Engineer: An arginine stands out from one helix of this site, close to acidic and aromatic neighbours. The target is an AcrR family transcriptional regulator from an unclassified Leptospira, possibly just one domain of it.

Its sequence is: MQTPKESTKLSILNSAKEEFLEVGFDKASMRKIAKKANVSTSNIYNYFTNKEGILEQLVQSIISSIESGLNHISSDDHVEKRLNFSYETLKNRFNVILFFVDENRDILDLLLFHSNGSVFSNFLEDFTERITQLNIRQINYYKEHKGMQSLVTHDFFIRNLVSFFLNIFVEMIKNKKSKEEILEMEDNFLKFMHYGSKAILLDVNES

The starting antibody Fv is: VH: EVQLVESGGGLVQPGGSLRLSCAASEFIISNYAMSWVRQAPGKGLEWVSVILNIFPPQYADSVKGRFTISRDSSKNTLYLQMNSLRAEDTAVYYCARSFLFFVFAYWGQGTLVTVSS VL: DIQMTQPPSPLFASVGDRVTITCRASQSIGNFLAWYQQKPGKAPKLLIYKANKLQSGVPSRFSGSGSETEFTLTISSLQPDDFATYYCQQTLSTSTTFGQGTKVEIK

A model of the two together, with the target as the first chain:
């Protein structure tokens, strides 16, 4: 249930989202946001201390959803599950991400491309590094517990694989590719990722 | 300003149950990952549980199967149901809001749970 | 689990001292480390996130450095308000973990 105070706060948030998408976080101002929301410049400070607080509230639900997805993927990422990972499981995971991205384009666009000057300005870089470190941890677990003698893994290589995977979605948002356009190329991309990964892991086991 | 207020702590016998509450104000609790973090007397901090917006909650191994995290969006309140309590569960329990992937910028004042005969 | 180790406590210091507190991770965590200050009877307070980013409202005498497995919190000139316990936290994995804490006490 929305109170009058909550209704005004939502108006400020929507106006701020429009302003951030239009001029970027750096160039946005509390005065322009207040004008767009039809509140006084002094009254906006009754709701938010600064534009950073506004941006945080706009993106936190999406960040929480991304955290949830990462947690879910990590709980399924035992080494044995990774080795027995069917193509269909990978495709289902990709489709969940694809539909999430499609449904949340405007906030993801804001987070990825219009947050310069904020605490979120390195979000993609930080997320890429997080995924990279989690994958390295899993590979090291596999090496320790599966007796791998010649598995050669480099942080730089793993980071580039992670970047390759994520870039599909980054480009989808940046270049306004439809979900249907991504689905048309999906099997080519996923087969490359799936069999390439299995070739690296299973060939070391077999040699 | 963001506020988190815990309540429901107290003295309980081993094997007993207790439910903690954390009332949130100035933000919508379901938009954030919310955690419980505890601190045994004279000891350090230990993460207990997190509730996420679209996937099942996660728990520390020490409490898995005994504790349940939940929330009520209509009351803007986080809960921790603690069952089969043990002496080692004695601690001050804090609720905390994630800022950026488990960075806790906002904490409640804590509520003390004492498990003793 | 990723183990976070802080060397011995307490650390004795005087007002005006440069104080360094170290934290070691059992495996690489990139820059996904936070520092907290806690005073008796109070909740922890976030000081630093992402190893070296100062939280809003935290005095500039606090700074963080390090990456991978070795991290340092520095207080450039200790103030009376800075006598407290300091915790590091790895924020890489969903099962986040804290160091044991380093108490800074009056010499």
């Amino acid at each position: 249930m929305q109170t009058p105070k909550e209704s005004t706060k939502l108006s400020i948030l929507n106006s701020a989202k429009e302003e951030f998408l239009e001029v970027g976080f750096d160039k946005a101002s509390m005065r322009k946001i207040a004008k767009k929301a039809n509140v006084s410049t002094s009254n906006i400070y009754n709701y938010f201390t600064n534009k950073e607080g506004i941006l945080e509230q706009l993106v936190q639900s999406i960040i929480s959803s991304i955290e949830s997805g990462l947690n879910h993927i990590s709980s399924d990422d035992h080494v044995e599950k990774r080795l027995n990972f069917s193509y269909e499981t990978l495709k289902n995971r990709f489709n969940v991400i694809l539909f999430f991205v499609d449904e949340n384009r405007d906030i993801l666009d804001l987070l990825l491309f219009h947050s310069n000057g904020s605490v979120f300005s390195n979000f993609l870089e930080d997320f890429t590094e997080r995924i990279t470190q989690l994958n390295i941890r899993q590979i090291n677990y596999y090496k320790e517990h599966k007796g791998m003698q010649s598995l050669v893994t480099h942080d730089f290589f793993i980071r580039n694989l992670v970047s390759f995977f994520l870039n599909i979605f980054v480009e989808m948002i940046k270049n306004k590719k439809s979900k249907e356009e991504i689905l048309e190329m999906e099997d080519n991309f996923l087969k490359f990722m799936h069999y390439g990964s299995k070739a690296i892991l299973l060939d070391v086991n077999e040699s | 300003e963001v506020q988190l207020v815990e309540s429901g702590g107290g003295l309980v016998q081993p094997g007993g149950s207790l439910r903690l509450s954390c009332a949130a104000s100035e933000f919508i609790i379901s938009n954030y990952a919310m955690s419980w973090v505890r601190q045994a007397p004279g000891k350090g901090l230990e993460w207990v549980s997190v509730i996420l917006n679209i996937f099942p909650p996660q728990y520390a191994d020490s409490v898995k199967g005994r504790f349940t995290i939940s929330r009520d969006s209509s009351k803007n309140t986080l809960y921790l149901q603690m069952n089969s309590l043990r002496a080692e569960d004695t601690a001050v329990y804090y609720c905390a809001r994630s800022f950026l992937f488990f960075v806790f910028a906002y904490w409640g004042q804590g509520t003390l749970v004492t498990v003793s005969s | 689990d990723i183990q976070m180790t802080q060397p011995p406590s307490p650390l004795f210091a005087s007002v005006g001292d440069r104080v360094t507190i170290t934290c070691r991770a059992s495996q690489s965590i990139g820059n996904f480390l936070a520092w907290y200050q806690q005073k008796p009877g109070k909740a922890p307070k976030l000081l630093i996130y992402k190893a070296n980013k100062l939280q809003s409202g935290v005095p500039s005498r606090f700074s963080g450095s390090g990456s991978e497995t070795e991290f340092t919190l520095t207080i450039s000139s200790l103030q009376p308000d800075d006598f407290a316990t300091y915790y590091c936290q790895q924020t890489l994995s969903t099962s986040t973990t804290f160091g044991q804490g380093t108490k800074v006490e009056i010499k």

How do they meet?

Analyst: That arginine is target R130, and light F32, T91 and L92 surround it along with heavy F101. The heavy chain also covers a serine-rich helix around target S64 to S68. Numbering runs sequentially along each chain, with no antibody scheme. All structures and binding changes here come from computation, not from experiment.

Engineer: What does light N31F do?

Analyst: It is predicted to bind more tightly than the start and becomes the incumbent, the best design so far. The asparagine in CDR-L1 has no consistent contact with the target, whereas the phenylalanine lies against target D126 and E129. Those residues are acidic, but their side chains also contain carbon that a ring can cover, and that added surface probably explains the gain.

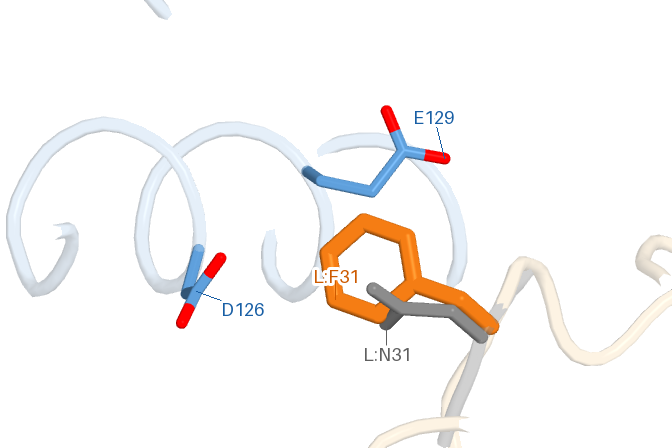
Light N31F beside target D126 and E129, with the old side chain gray, the new one orange and the target's residues blue. Only one of the repeated predictions is pictured each time, with dashes for its possible hydrogen bonds; the description keeps to bonds found in a majority of the models.

Engineer: And light G30S, next door?

Analyst: The calculation favors it, so it joins light F31 in the incumbent. Glycine only grazes target E129 and Q133. Serine rests against both and hydrogen bonds to E129, although light S28 loses its hydrogen bond to Q133. A small hydroxyl side chain seems to suit this polar spot well enough to outweigh the loss.

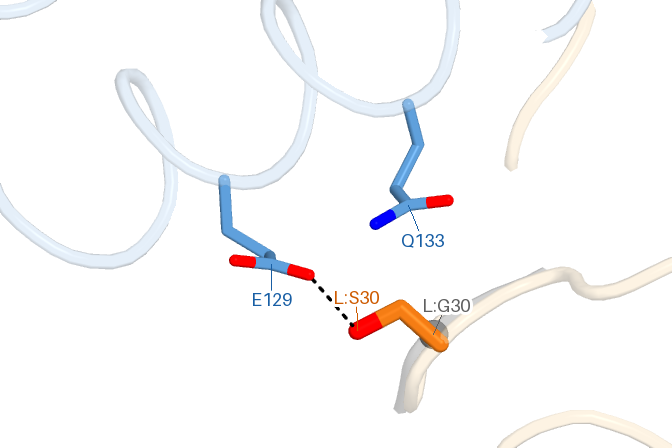
Light G30S with target E129 and Q133.

Engineer: What about light K53T?

Analyst: It is predicted to be neutral, and the incumbent stands. Neither lysine nor threonine at this CDR-L2 position keeps contact with the target, which fits the result. Elsewhere, heavy N31 gains a backbone hydrogen bond to target S64 and heavy I54 meets S68, with no evident benefit.

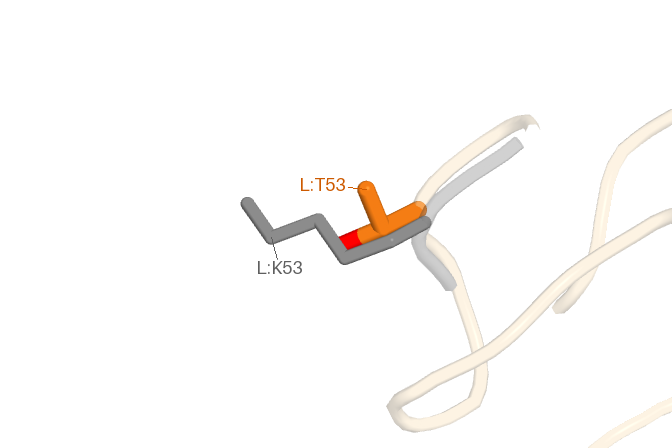
Light K53T, with no target residue near enough to draw.

Engineer: How does heavy F102N fare?

Analyst: It ranks about level with the incumbent and is not kept. The CDR-H3 phenylalanine touches target N71 and hydrogen bonds through its backbone to E67, while asparagine only brushes E67. New hydrogen bonds appear from heavy N31 to target S64, heavy F99 to Q60 and light T94 to N71. They may compensate, or the ring may simply contribute little.

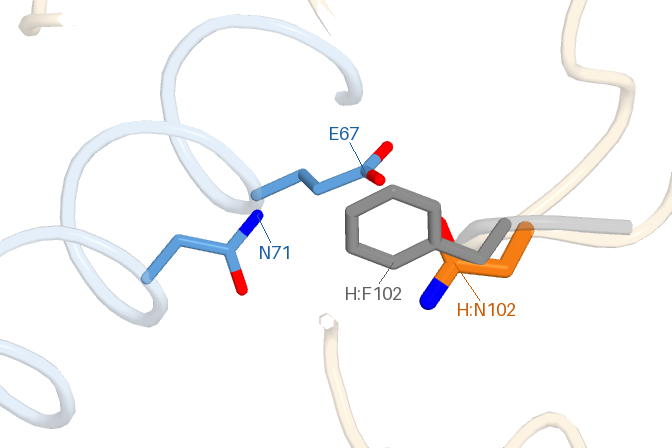
Heavy F102N with target E67 and N71.

Engineer: What happens with light F32L?

Analyst: This design is predicted to bind more weakly, so the phenylalanine stays. Its ring in CDR-L1 spans target E129 and R130, but leucine keeps only R130. A broad, flat face probably covers these long side chains better than a branched one. A backbone hydrogen bond gained between heavy F99 and target Q60 does not make up the difference.

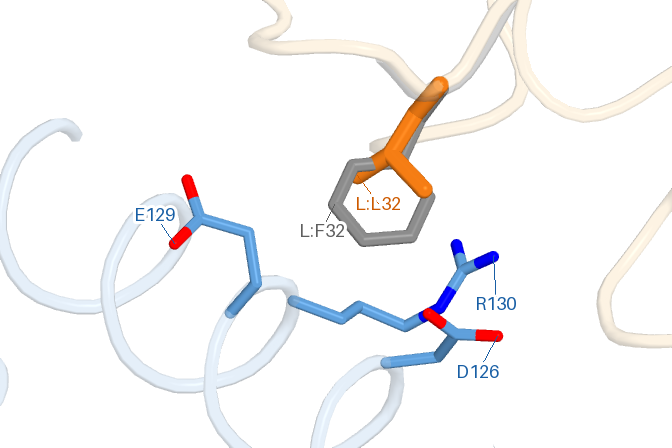
Light F32L with target D126, E129 and R130.

Engineer: And light T94V?

Analyst: The predicted effect is negligible, and the incumbent is unchanged. Threonine and valine are similar in shape, and either one sits against target N71 from CDR-L3. The hydroxyl appears dispensable, but a methyl in its place brings no advantage.

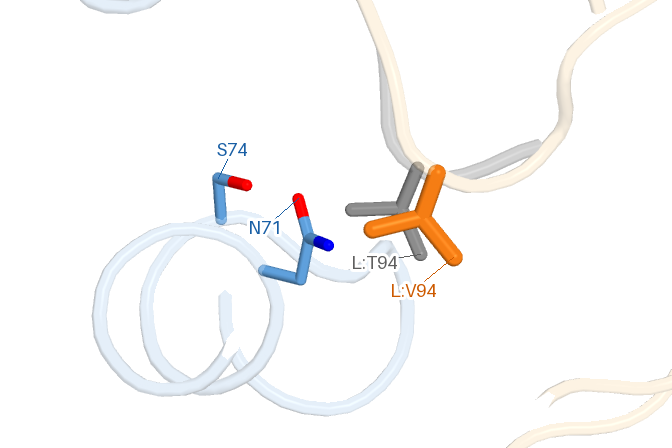
Light T94V with target N71 and S74.

Engineer: What does heavy S98D do?

Analyst: The calculation is indifferent to it, so serine is retained. In CDR-H3, serine hydrogen bonds to target E67, whereas aspartate puts a negative charge beside that glutamate. Repulsion would be expected, and the contacts do not clearly explain why no penalty shows. Others shift too: heavy L52 reaches E67, heavy N31 bonds to target S64, and a backbone hydrogen bond to S68 passes from heavy N53 to heavy F55.

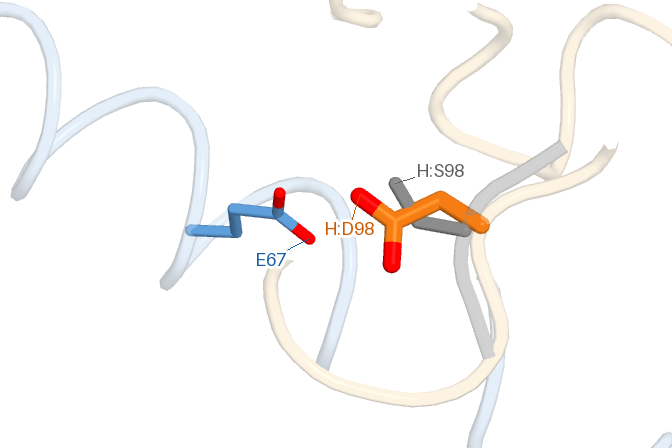
Heavy S98D with target E67.

Engineer: What about light S93T?

Analyst: It ranks neither better nor worse and is left out. The CDR-L3 serine lies just within reach of target L134 and R137, and threonine, larger by a methyl, settles against R137. Hydrogen bonds also form from light T94 to target N71 and from heavy N31 to S64. Evidently, extra contacts need not improve a prediction.

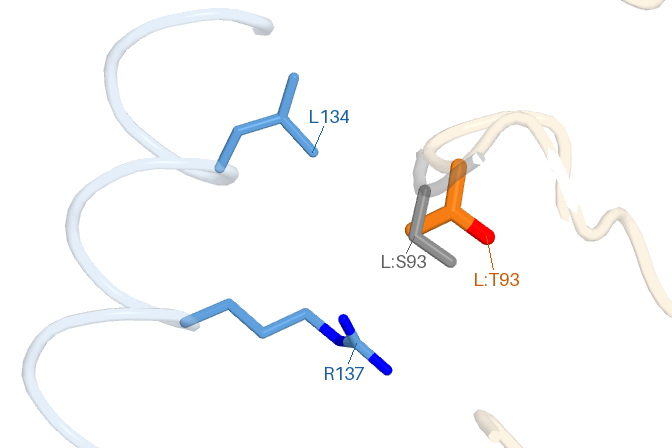
Light S93T with target L134 and R137.

Engineer: How about heavy Q58L?

Analyst: That substitution is predicted to be neutral, leaving the incumbent as it is. The CDR-H2 glutamine hydrogen bonds to the backbone of target N71. Leucine cannot do that, but it leans on N71 and S75. This looks like an even exchange of polar for nonpolar contact near the end of the helix.

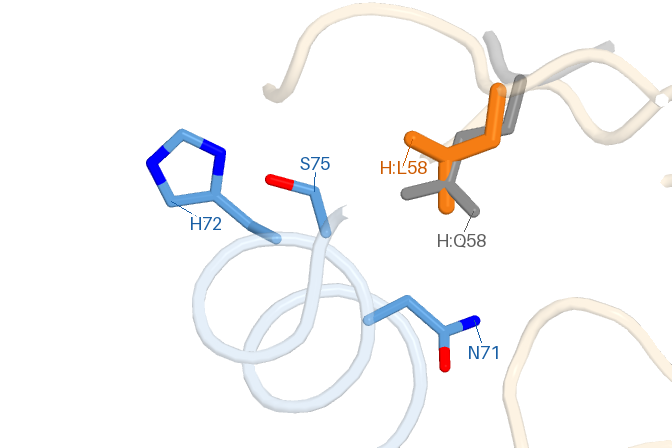
Heavy Q58L with target N71, H72 and S75.

Engineer: And heavy N53I?

Analyst: The predicted effect is positive, and isoleucine enters the incumbent alongside light S30 and F31. In CDR-H2, asparagine touches target S64 and hydrogen bonds to S65 and S68. Isoleucine gives up the side-chain bonds but fits against all these serines and keeps the backbone hydrogen bond to S68. Heavy L52 also gains contact with target H72. Small serines probably leave a shallow surface that a compact hydrophobic group covers well, while the lost bonds may have offered little over bonding to water.

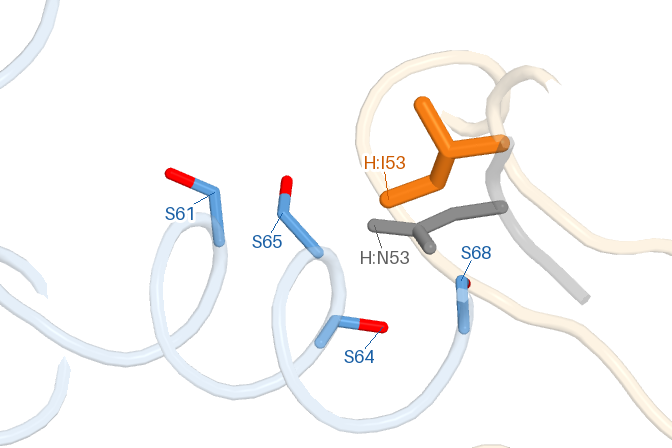
Heavy N53I with target S61, S64, S65 and S68.

Engineer: What about heavy I53Y at the same position?

Analyst: It is disfavored by the calculation, and isoleucine remains. Tyrosine preserves the backbone bond to target S68, but its close packing narrows to S65. Heavy P56 newly meets target H72 without rescuing the design. The long, flat side chain seems to match this surface less well, so the benefit of isoleucine is more likely a matter of shape than of bulk.

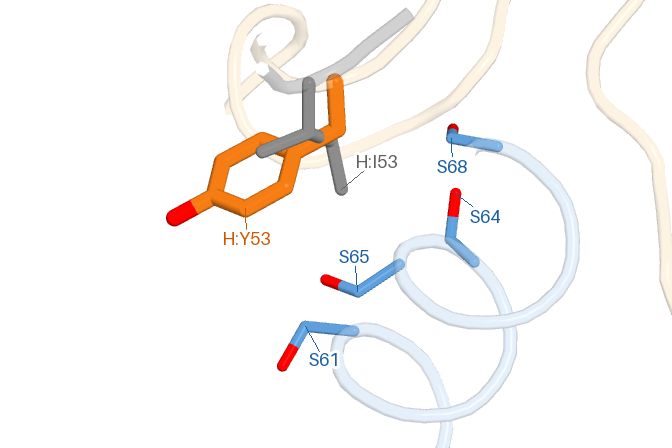
Heavy I53Y with target S61, S64, S65 and S68.

Engineer: What does light F32D do?

Analyst: It is predicted to bind far more weakly and is discarded. Aspartate forms a salt bridge with target R130, but the ring's coverage of E129 and R130 is gone. Its neighbours suffer too: light S30 loses both its hydrogen bond and its packing with E129, and light F31 comes away from D126. Hydrogen bonds gained from heavy F99 to target Q60 and heavy Y106 to E56 do not offset this. Together with leucine, the result suggests that the ring supports this whole patch, and that a negative charge is poorly placed so near D126 and E129.

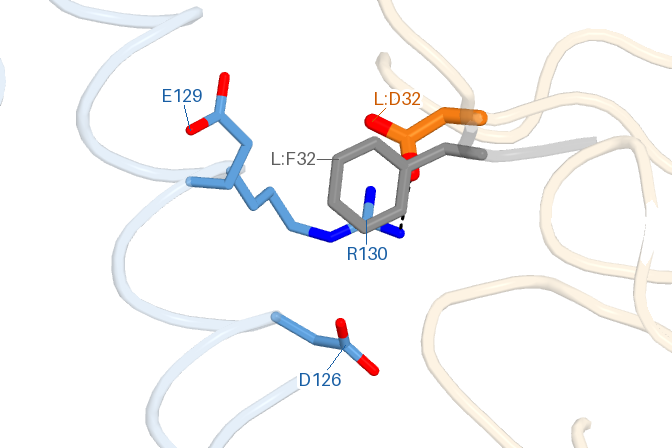
Light F32D with target D126, E129 and R130.

Engineer: How does light T94V fare now that heavy I53 is present?

Analyst: Again it ranks about the same, so threonine stays. Here threonine touches target N71 and S74, while valine keeps only N71, and heavy F99 gains a backbone hydrogen bond to Q60. The position tolerates this swap in both backgrounds.

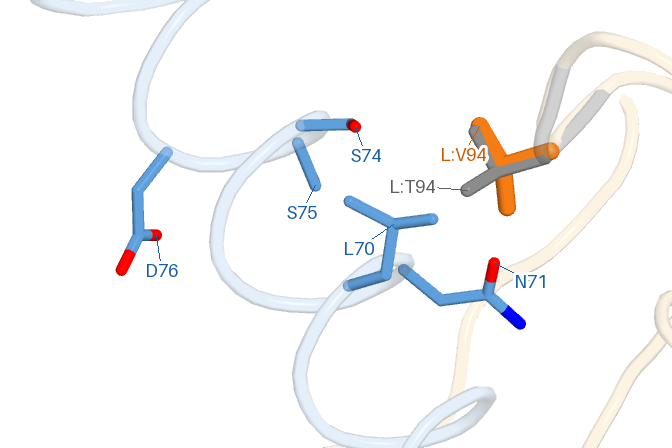
Light T94V with target L70, N71, S74, S75 and D76.

Engineer: And light Y49H?

Analyst: No real change in binding is predicted, and the incumbent holds. This framework position only skims target V119 with either ring, so there is probably little to gain or lose. Heavy F99 picks up contact with target E56, to no apparent effect.

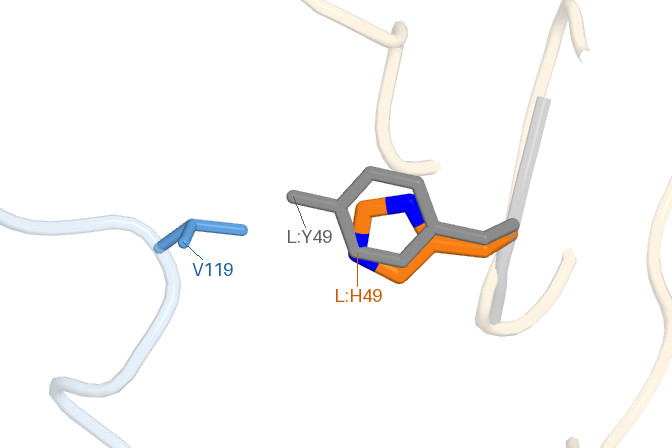
Light Y49H with target V119.

Engineer: Which design comes out best overall?

Analyst: The one carrying light N31F, light G30S and heavy N53I. It ranks far better than the start, and its interface is predicted with confidence.

Its sequence is: VH: EVQLVESGGGLVQPGGSLRLSCAASEFIISNYAMSWVRQAPGKGLEWVSVILIIFPPQYADSVKGRFTISRDSSKNTLYLQMNSLRAEDTAVYYCARSFLFFVFAYWGQGTLVTVSS VL: DIQMTQPPSPLFASVGDRVTITCRASQSISFFLAWYQQKPGKAPKLLIYKANKLQSGVPSRFSGSGSETEFTLTISSLQPDDFATYYCQQTLSTSTTFGQGTKVEIK

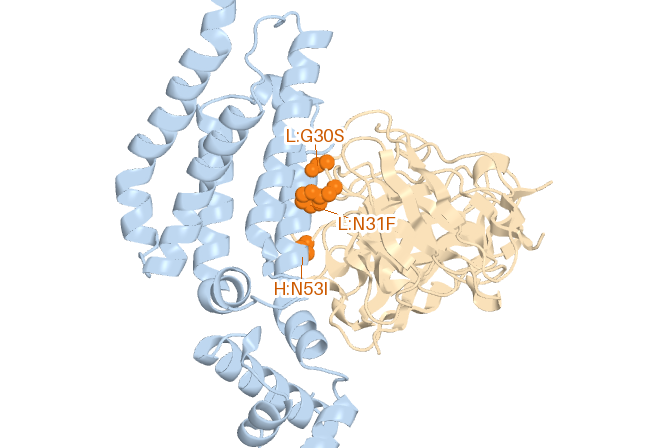
The whole final complex, with the target pale blue, the binder pale orange and the side chains that differ from the start as orange spheres.

Engineer: So what does this target want from a binder?

Analyst: The predictions favor aromatic rings at light 31 and 32 over target D126, E129 and R130, with a small hydrogen-bonding side chain at light 30 for E129. Over target S64, S65 and S68, they favor a compact, branched hydrophobic residue at heavy 53.

The modelled interface also rests on heavy F101 among target I66, L70, F123 and F127, heavy L52 and F55 near S68 and H72, the salt bridge from light K50 to D126, and backbone bonds from light T91 and L92 to R130. None of those is substituted, so their importance is inferred from structure alone.

The substitutions tried at light 49, 53, 93 and 94 and heavy 58, 98 and 102 make little predicted difference. The calculation argues against tyrosine at heavy 53 and against replacing the ring at light 32 with leucine or, above all, aspartate, even though that offers a salt bridge to R130.